User: The target is a bacterial polymerase nucleotidyl transferase domain-containing protein.

Target sequence: MTDSKKHEVLVKKELTRILRVIRERYQPLKVILYGSTVTGQINEWSDIDLVVIKNTKRRFYDRIGEVVKLVKPRESLDVLVYTPEEYARLTKESWFVGEEVTKKGKVIYAV

Starting nanobody, numbered sequentially along its chain: QVQLVESGGGVVQPGRSLRLSCAASGFTIDKLLTGWYRQAPGKQRELVASIASDGDNKYYADSVKGRFTISRDNSKNTMYLQMNSLKPEDTAVYYCAKIIYLGDGGENNVWGQGTQVTVSS

Co-folded model of the target and the binder:
Amino acid sequence: MTDSKKHEVLVKKELTRILRVIRERYQPLKVILYGSTVTGQINEWSDIDLVVIKNTKRRFYDRIGEVVKLVKPRESLDVLVYTPEEYARLTKESWFVGEEVTKKGKVIYAV
Amino acid sequence: QVQLVESGGGVVQPGRSLRLSCAASGFTIDKLLTGWYRQAPGKQRELVASIASDGDNKYYADSVKGRFTISRDNSKNTMYLQMNSLKPEDTAVYYCAKIIYLGDGGENNVWGQGTQVTVSS
């Protein structure tokens, strides 16, 4: 197994663990995977890139901190948390959300 | 090789401004959670400002809010911290970082070597 394949196995295992914790303890409406993990171009510098859709009144950075505290990532994790209203707006208004998340991303959990 | 290099520190009088730069090589800072930390002598390293990976959402510590501005120039692969109305309590070594995740004290961050900012008369 190549070094890149070994890292891919670790990243996929970690993603499975993270998703389980998020589903059970955070209980979001939707989780979208994007970035290199979706495209299959995983290397030792690759982050796990997630967008989480959750009804919440918390400030943006407090949402990220809450998820990180629950998950306690073992690999590089980049998580963004939007409300459904924010996500709907950003899909239209943000190139990043529209292209990288909505178009290229993969919904890996939805209620 | 992944590297972050800070520059722009110096000795300034209270009330003056400095602009810090952080040049990244070996990775692209666009679409990453990145930020600035500082460490005063005898104190723990603290998060001063960050930009979320969406490029839109920014964080500032209460002690610097309204005075400091974080930004990125993706064409130069460089992050900036504009520090206005500097106070003696802003004296510290400033580090830029690729932040792995918030709230863990930065153990797993990718760190620069730091640049000294000294605010004194």

Model: Every structure and binding effect described here is computed, not measured.

User: With methionine in place of the binder's Ala52, in CDR2, does the variant bind less or more avidly?

Model: Far less avidly, by prediction. Ala52 sits against target Phe60 and Tyr61, with a backbone hydrogen bond to Tyr61. The variant has no reliable pose, perhaps because methionine needs too much room.

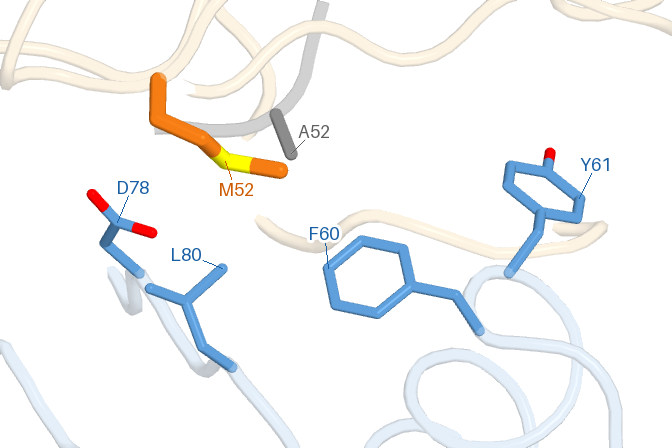
Methionine (orange) in place of Ala52 (gray), with target Phe60 and Tyr61 (blue). These views use one predicted model apiece and draw its polar contacts as dashes; the discussion ignores those that don't recur across predictions.

User: How would you classify the effect on binding of serine in place of Ile100, in CDR3?

Model: Predicted binding increases, and this becomes the parent. Isoleucine rests against target Ser76; serine hydrogen-bonds to it and pairs backbones with target Leu77. A small polar residue seems to suit this strand edge, although binder Leu33 and Ala52 stop packing against target Tyr61.

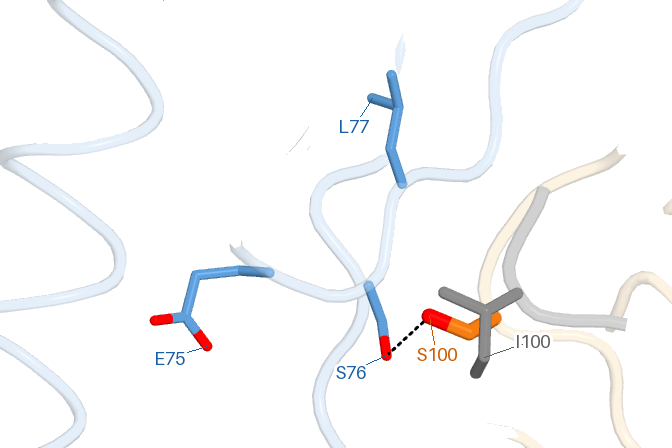
Serine in place of Ile100, with target Ser76 and Leu77.

User: Good or bad for binding: isoleucine in place of CDR2's Asp54, plus aspartate in place of CDR3's Leu102?

Model: Very bad, as modelled, with no dependable pose. Asp54 hydrogen-bonds to target Tyr82 and touches Phe96, while binder Leu102 meets target Tyr61 and Ile64. Losing a polar bond or putting charge on a greasy surface could each be responsible.

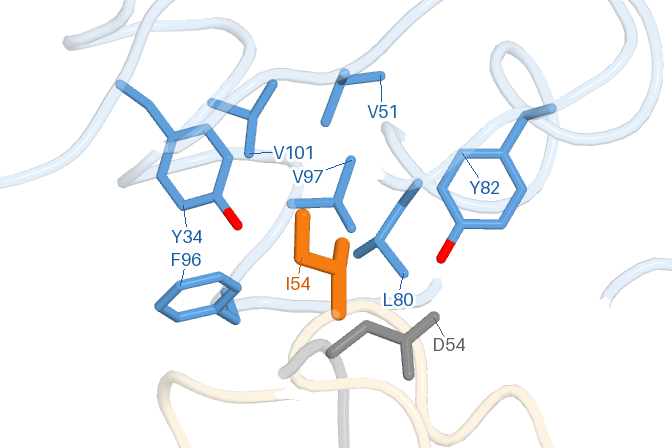
Isoleucine in place of Asp54, with target Tyr82 and Phe96.

User: Is proline in place of Ile51, with leucine in place of Tyr101, an upgrade or a downgrade?

Model: A large predicted downgrade, without a convincing pose. CDR2's Ile51 only grazes target Tyr61, while CDR3's Tyr101 covers target Val68 and Pro73. Proline may distort the backbone, or leucine may replace the ring poorly.

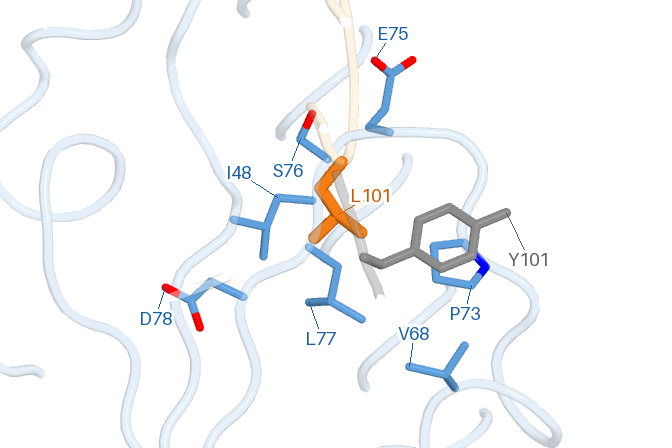
Leucine in place of Tyr101, overlaid on the parent's pose, with target Val68 and Pro73.

User: If built, would a CDR2 variant with methionine in place of Ile51 and tryptophan in place of Asn57 beat the parent?

Model: Probably not; it is expected to fall far short and cannot be placed reliably. Ile51 hardly meets the target, whereas Asn57 contacts target Phe60 and makes a backbone hydrogen bond to Tyr61. Tryptophan might crowd them, but neither swap is tested alone.

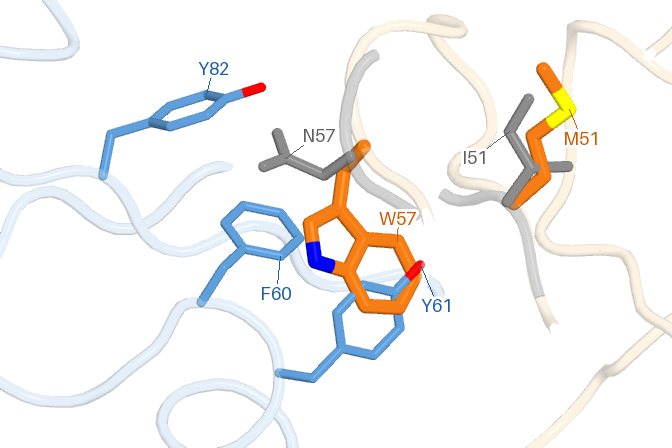
Tryptophan in place of Asn57 and methionine in place of Ile51, overlaid on the parent's pose, with target Phe60 and Tyr61.

User: Does phenylalanine in place of Tyr101 make it bind less or more avidly?

Model: Much less avidly, the prediction says, and no clear pose emerges. Only the hydroxyl goes, so the parent's packing against target Val68 and Pro73 does not explain the drop.

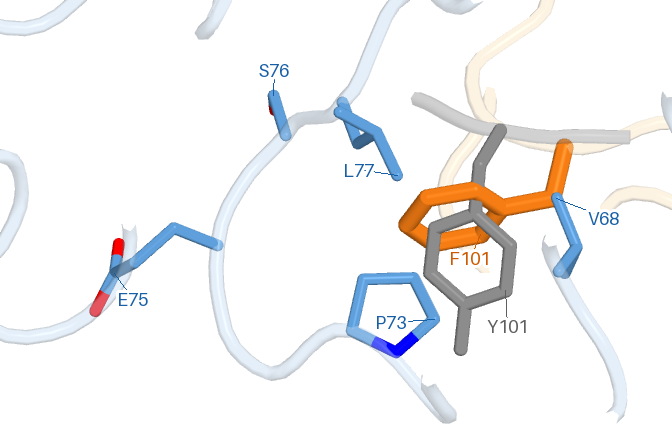
Phenylalanine in place of Tyr101, with target Val68 and Pro73.

User: Is binding increased, decreased or unchanged with glycine in place of Ser100?

Model: Sharply decreased, as computed, with the pose uncertain. Glycine lacks the hydroxyl that bonds to target Ser76, and its flexibility may unsettle the backbone pairing with target Leu77.

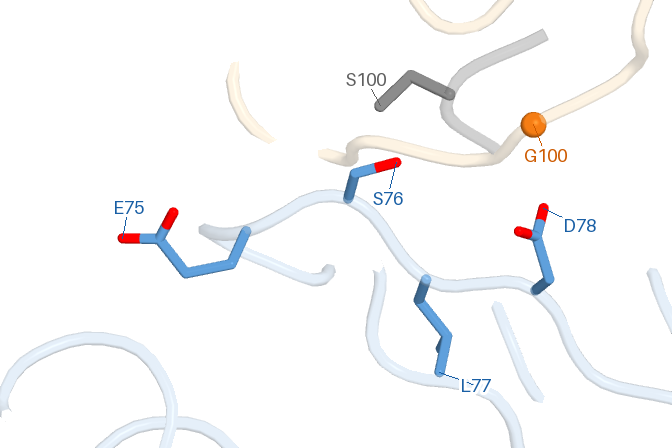
Glycine in place of Ser100, with target Ser76 and Leu77.

User: Good or bad: phenylalanine in place of Ser53, in CDR2?

Model: Very bad for predicted binding. Serine hydrogen-bonds to target Tyr34 and Asp78. Phenylalanine cannot, and its ring may be too bulky here; the variant finds no trustworthy pose.

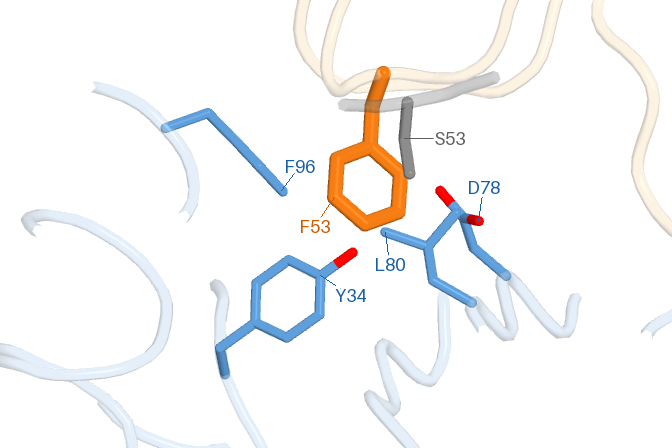
Phenylalanine in place of Ser53, overlaid on the parent's pose, with target Tyr34 and Asp78.

User: Is proline in place of Ser53 an upgrade or a downgrade?

Model: A large predicted upgrade, and the new parent. Proline trades those hydrogen bonds for packing against target Leu80 and Phe96, suggesting that a compact nonpolar ring fits this patch. The pose shifts: binder Leu33 and Ser50 meet target Tyr61, and binder Asp54 moves its packing from target Phe96 to Tyr82. Binder Ser100 loses its backbone bond with target Leu77, and binder Tyr101 leaves target Pro73.

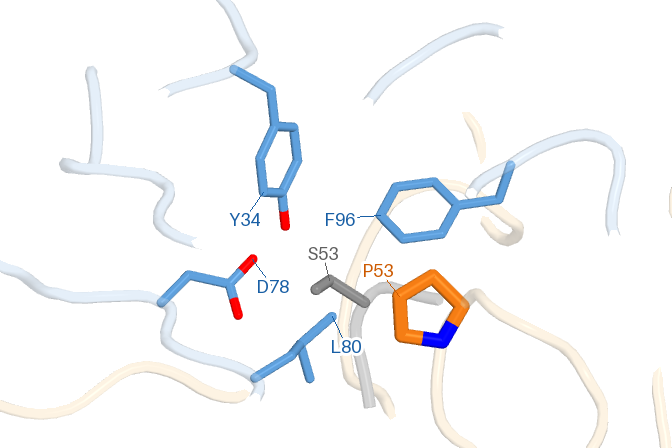
Proline in place of Ser53, with target Tyr34, Asp78, Leu80 and Phe96.

User: Would methionine in place of CDR1's Leu33, with arginine in place of Tyr101, beat the parent?

Model: Probably not; it is predicted to trail badly. Leu33 leans on target Tyr61, while Tyr101 now lies against target Ile64 and Val68 and pairs backbones with Leu77. Both replacements merely brush the target, and arginine's charge may suit that nonpolar surface poorly. At target Tyr61, binder Leu102 gains contact, but Ser50's packing and Ala52's bond go. Binder Ser100 also loses its bond to target Ser76.

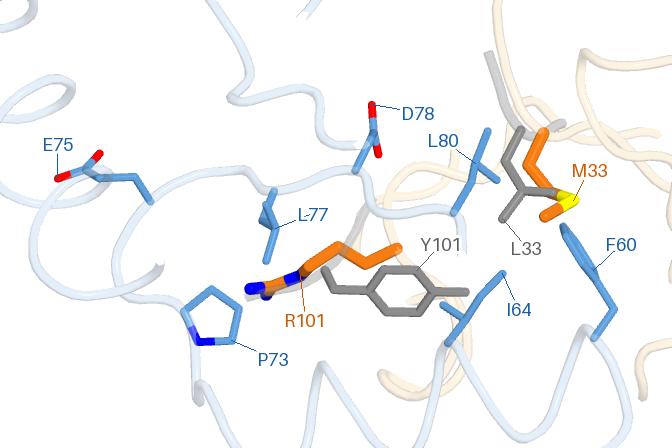
Arginine in place of Tyr101 and methionine in place of Leu33, with target Phe60, Ile64, Pro73 and Leu77.

User: With threonine in place of Ala52, does it bind less or more avidly?

Model: Far less avidly, as modelled. Alanine tucks against target Phe60 and keeps its backbone bond to Tyr61. Threonine yields no credible pose, hinting that even a small branch is too much.

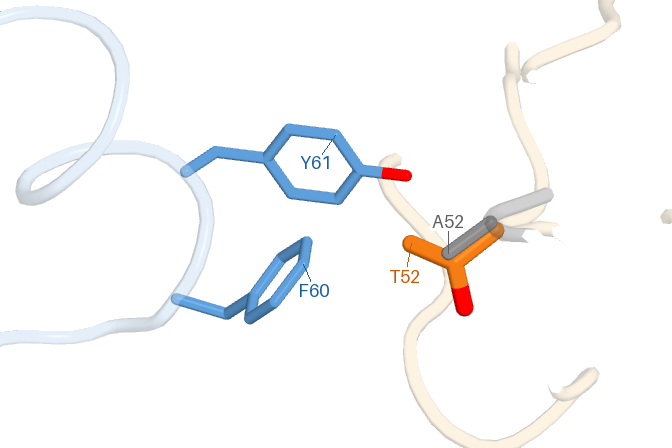
Threonine in place of Ala52, with target Phe60 and Tyr61.

User: Classify the effect on binding of isoleucine in place of Ala52.

Model: Greatly decreased, by prediction, again with no settled pose. A greasy side chain might seem suited to target Phe60 and Tyr61, but methionine, threonine and isoleucine together point to limited space.

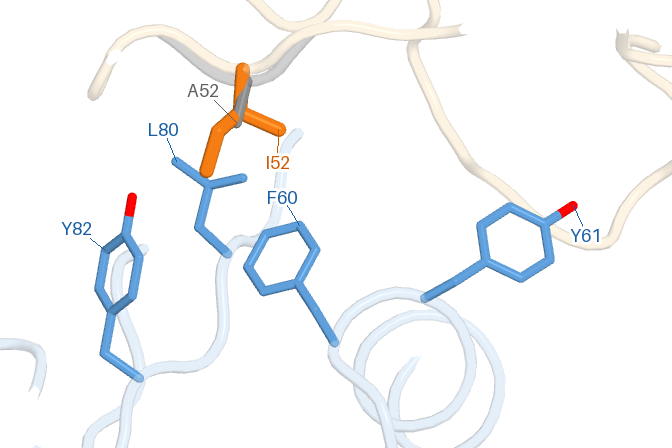
Isoleucine in place of Ala52, with target Phe60 and Tyr61.

User: Good or bad: leucine in place of Gly103, in CDR3?

Model: Bad for computed binding. Both residues make the same backbone hydrogen bond with target Pro73, so contacts do not explain it. The loop may prefer glycine's freedom.

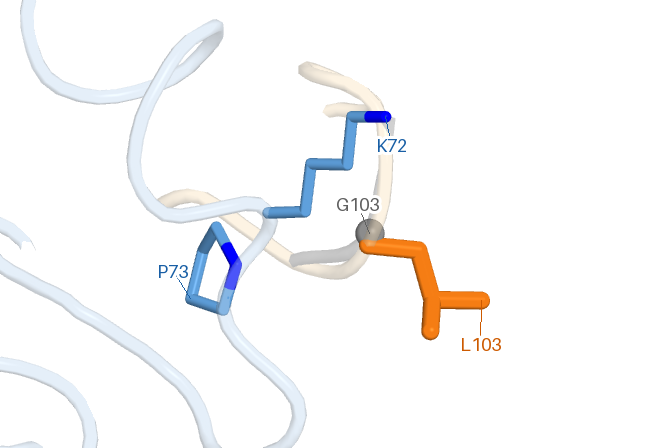
Leucine in place of Gly103, with target Lys72 and Pro73.

User: Upgrade or downgrade: histidine in place of CDR1's Leu32, plus phenylalanine in place of CDR2's Asp56?

Model: A predicted upgrade, and both swaps carry forward. Leucine only skims target Asp49 and Asp78, whereas histidine hydrogen-bonds to Asp78. Phenylalanine gives up a salt bridge with target Arg89 but extends the packing from target Leu90 to Glu93 and Ser94. The gain could come from the polar partner, the broader contact or both.

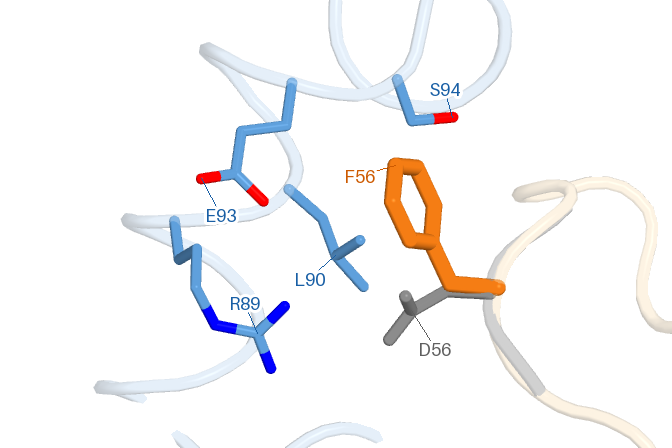
Phenylalanine in place of Asp56, with target Arg89, Leu90, Glu93 and Ser94.

User: If built, would the variant with asparagine in place of Asp54 beat the parent?

Model: Probably not; its expected binding is much weaker. Asparagine keeps the hydrogen bond to target Tyr82 and contact with Leu90, but loses packing on Tyr82 and the backbone bond to Ser94. Hydrogen bonds from binder Ala52 and Asn57 to target Tyr61, and from binder Ser100 to target Ser76, also vanish. The carboxylate may help seat the whole interface.

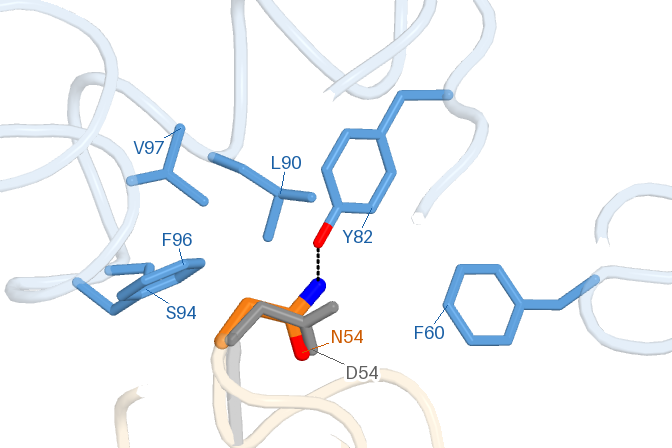
Asparagine in place of Asp54, with target Tyr82, Leu90 and Ser94.

User: With leucine in place of both Asp54 and CDR3's Gly105, does it bind less or more avidly?

Model: Far less avidly, by prediction, with no reliable placement. Leucine cannot supply aspartate's hydrogen bond to target Tyr82, while Gly105 scarcely reaches target Val68. That fits a need for Asp54, though either swap could contribute.

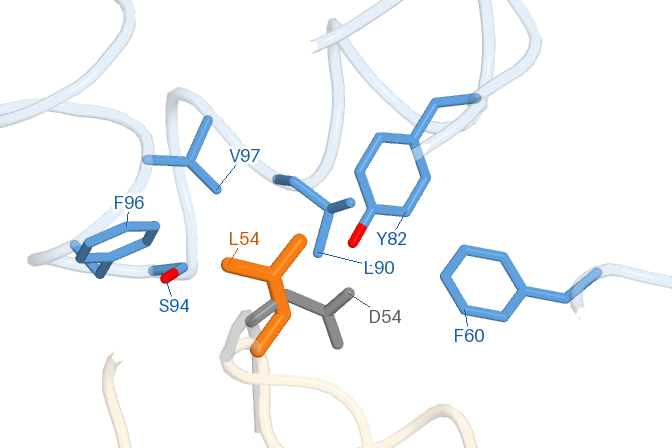
Leucine in place of Asp54, with target Tyr82, Leu90 and Ser94.

User: Which design ranks best overall?

Model: The one carrying His32, Pro53, Phe56 and Ser100, predicted to bind far better than the start, with a confidently modelled interface.

Its sequence: QVQLVESGGGVVQPGRSLRLSCAASGFTIDKHLTGWYRQAPGKQRELVASIAPDGFNKYYADSVKGRFTISRDNSKNTMYLQMNSLKPEDTAVYYCAKISYLGDGGENNVWGQGTQVTVSS

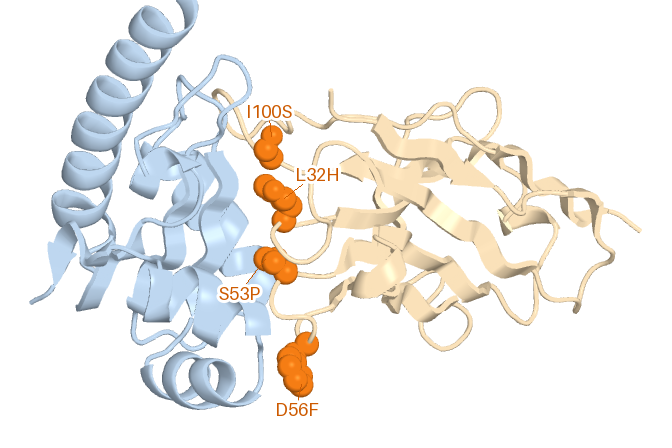
The final complex, with the target pale blue, the binder pale orange and side chains that differ from the start as orange spheres.

User: What does this target want from a binder?

Model: The predictions favor a close-fitting CDR2: tiny Ala52, together with Asn57, against target Phe60 and Tyr61; compact Pro53 on target Leu80 and Phe96; and acidic Asp54 bonded to target Tyr82. Binder Leu33, Ser50 and Tyr59 also gather around target Tyr61. In CDR3, they favor small, polar Ser100 at target Ser76, and Tyr101 across target Ile64 and Val68. Polar His32 and aromatic Phe56 are supported only as a pair.

They argue against enlarging the binder's Ala52, a bulky aromatic at 53, glycine at 100 and leucine at 103, and against replacing Asp54 or Tyr101 even with their closest relatives.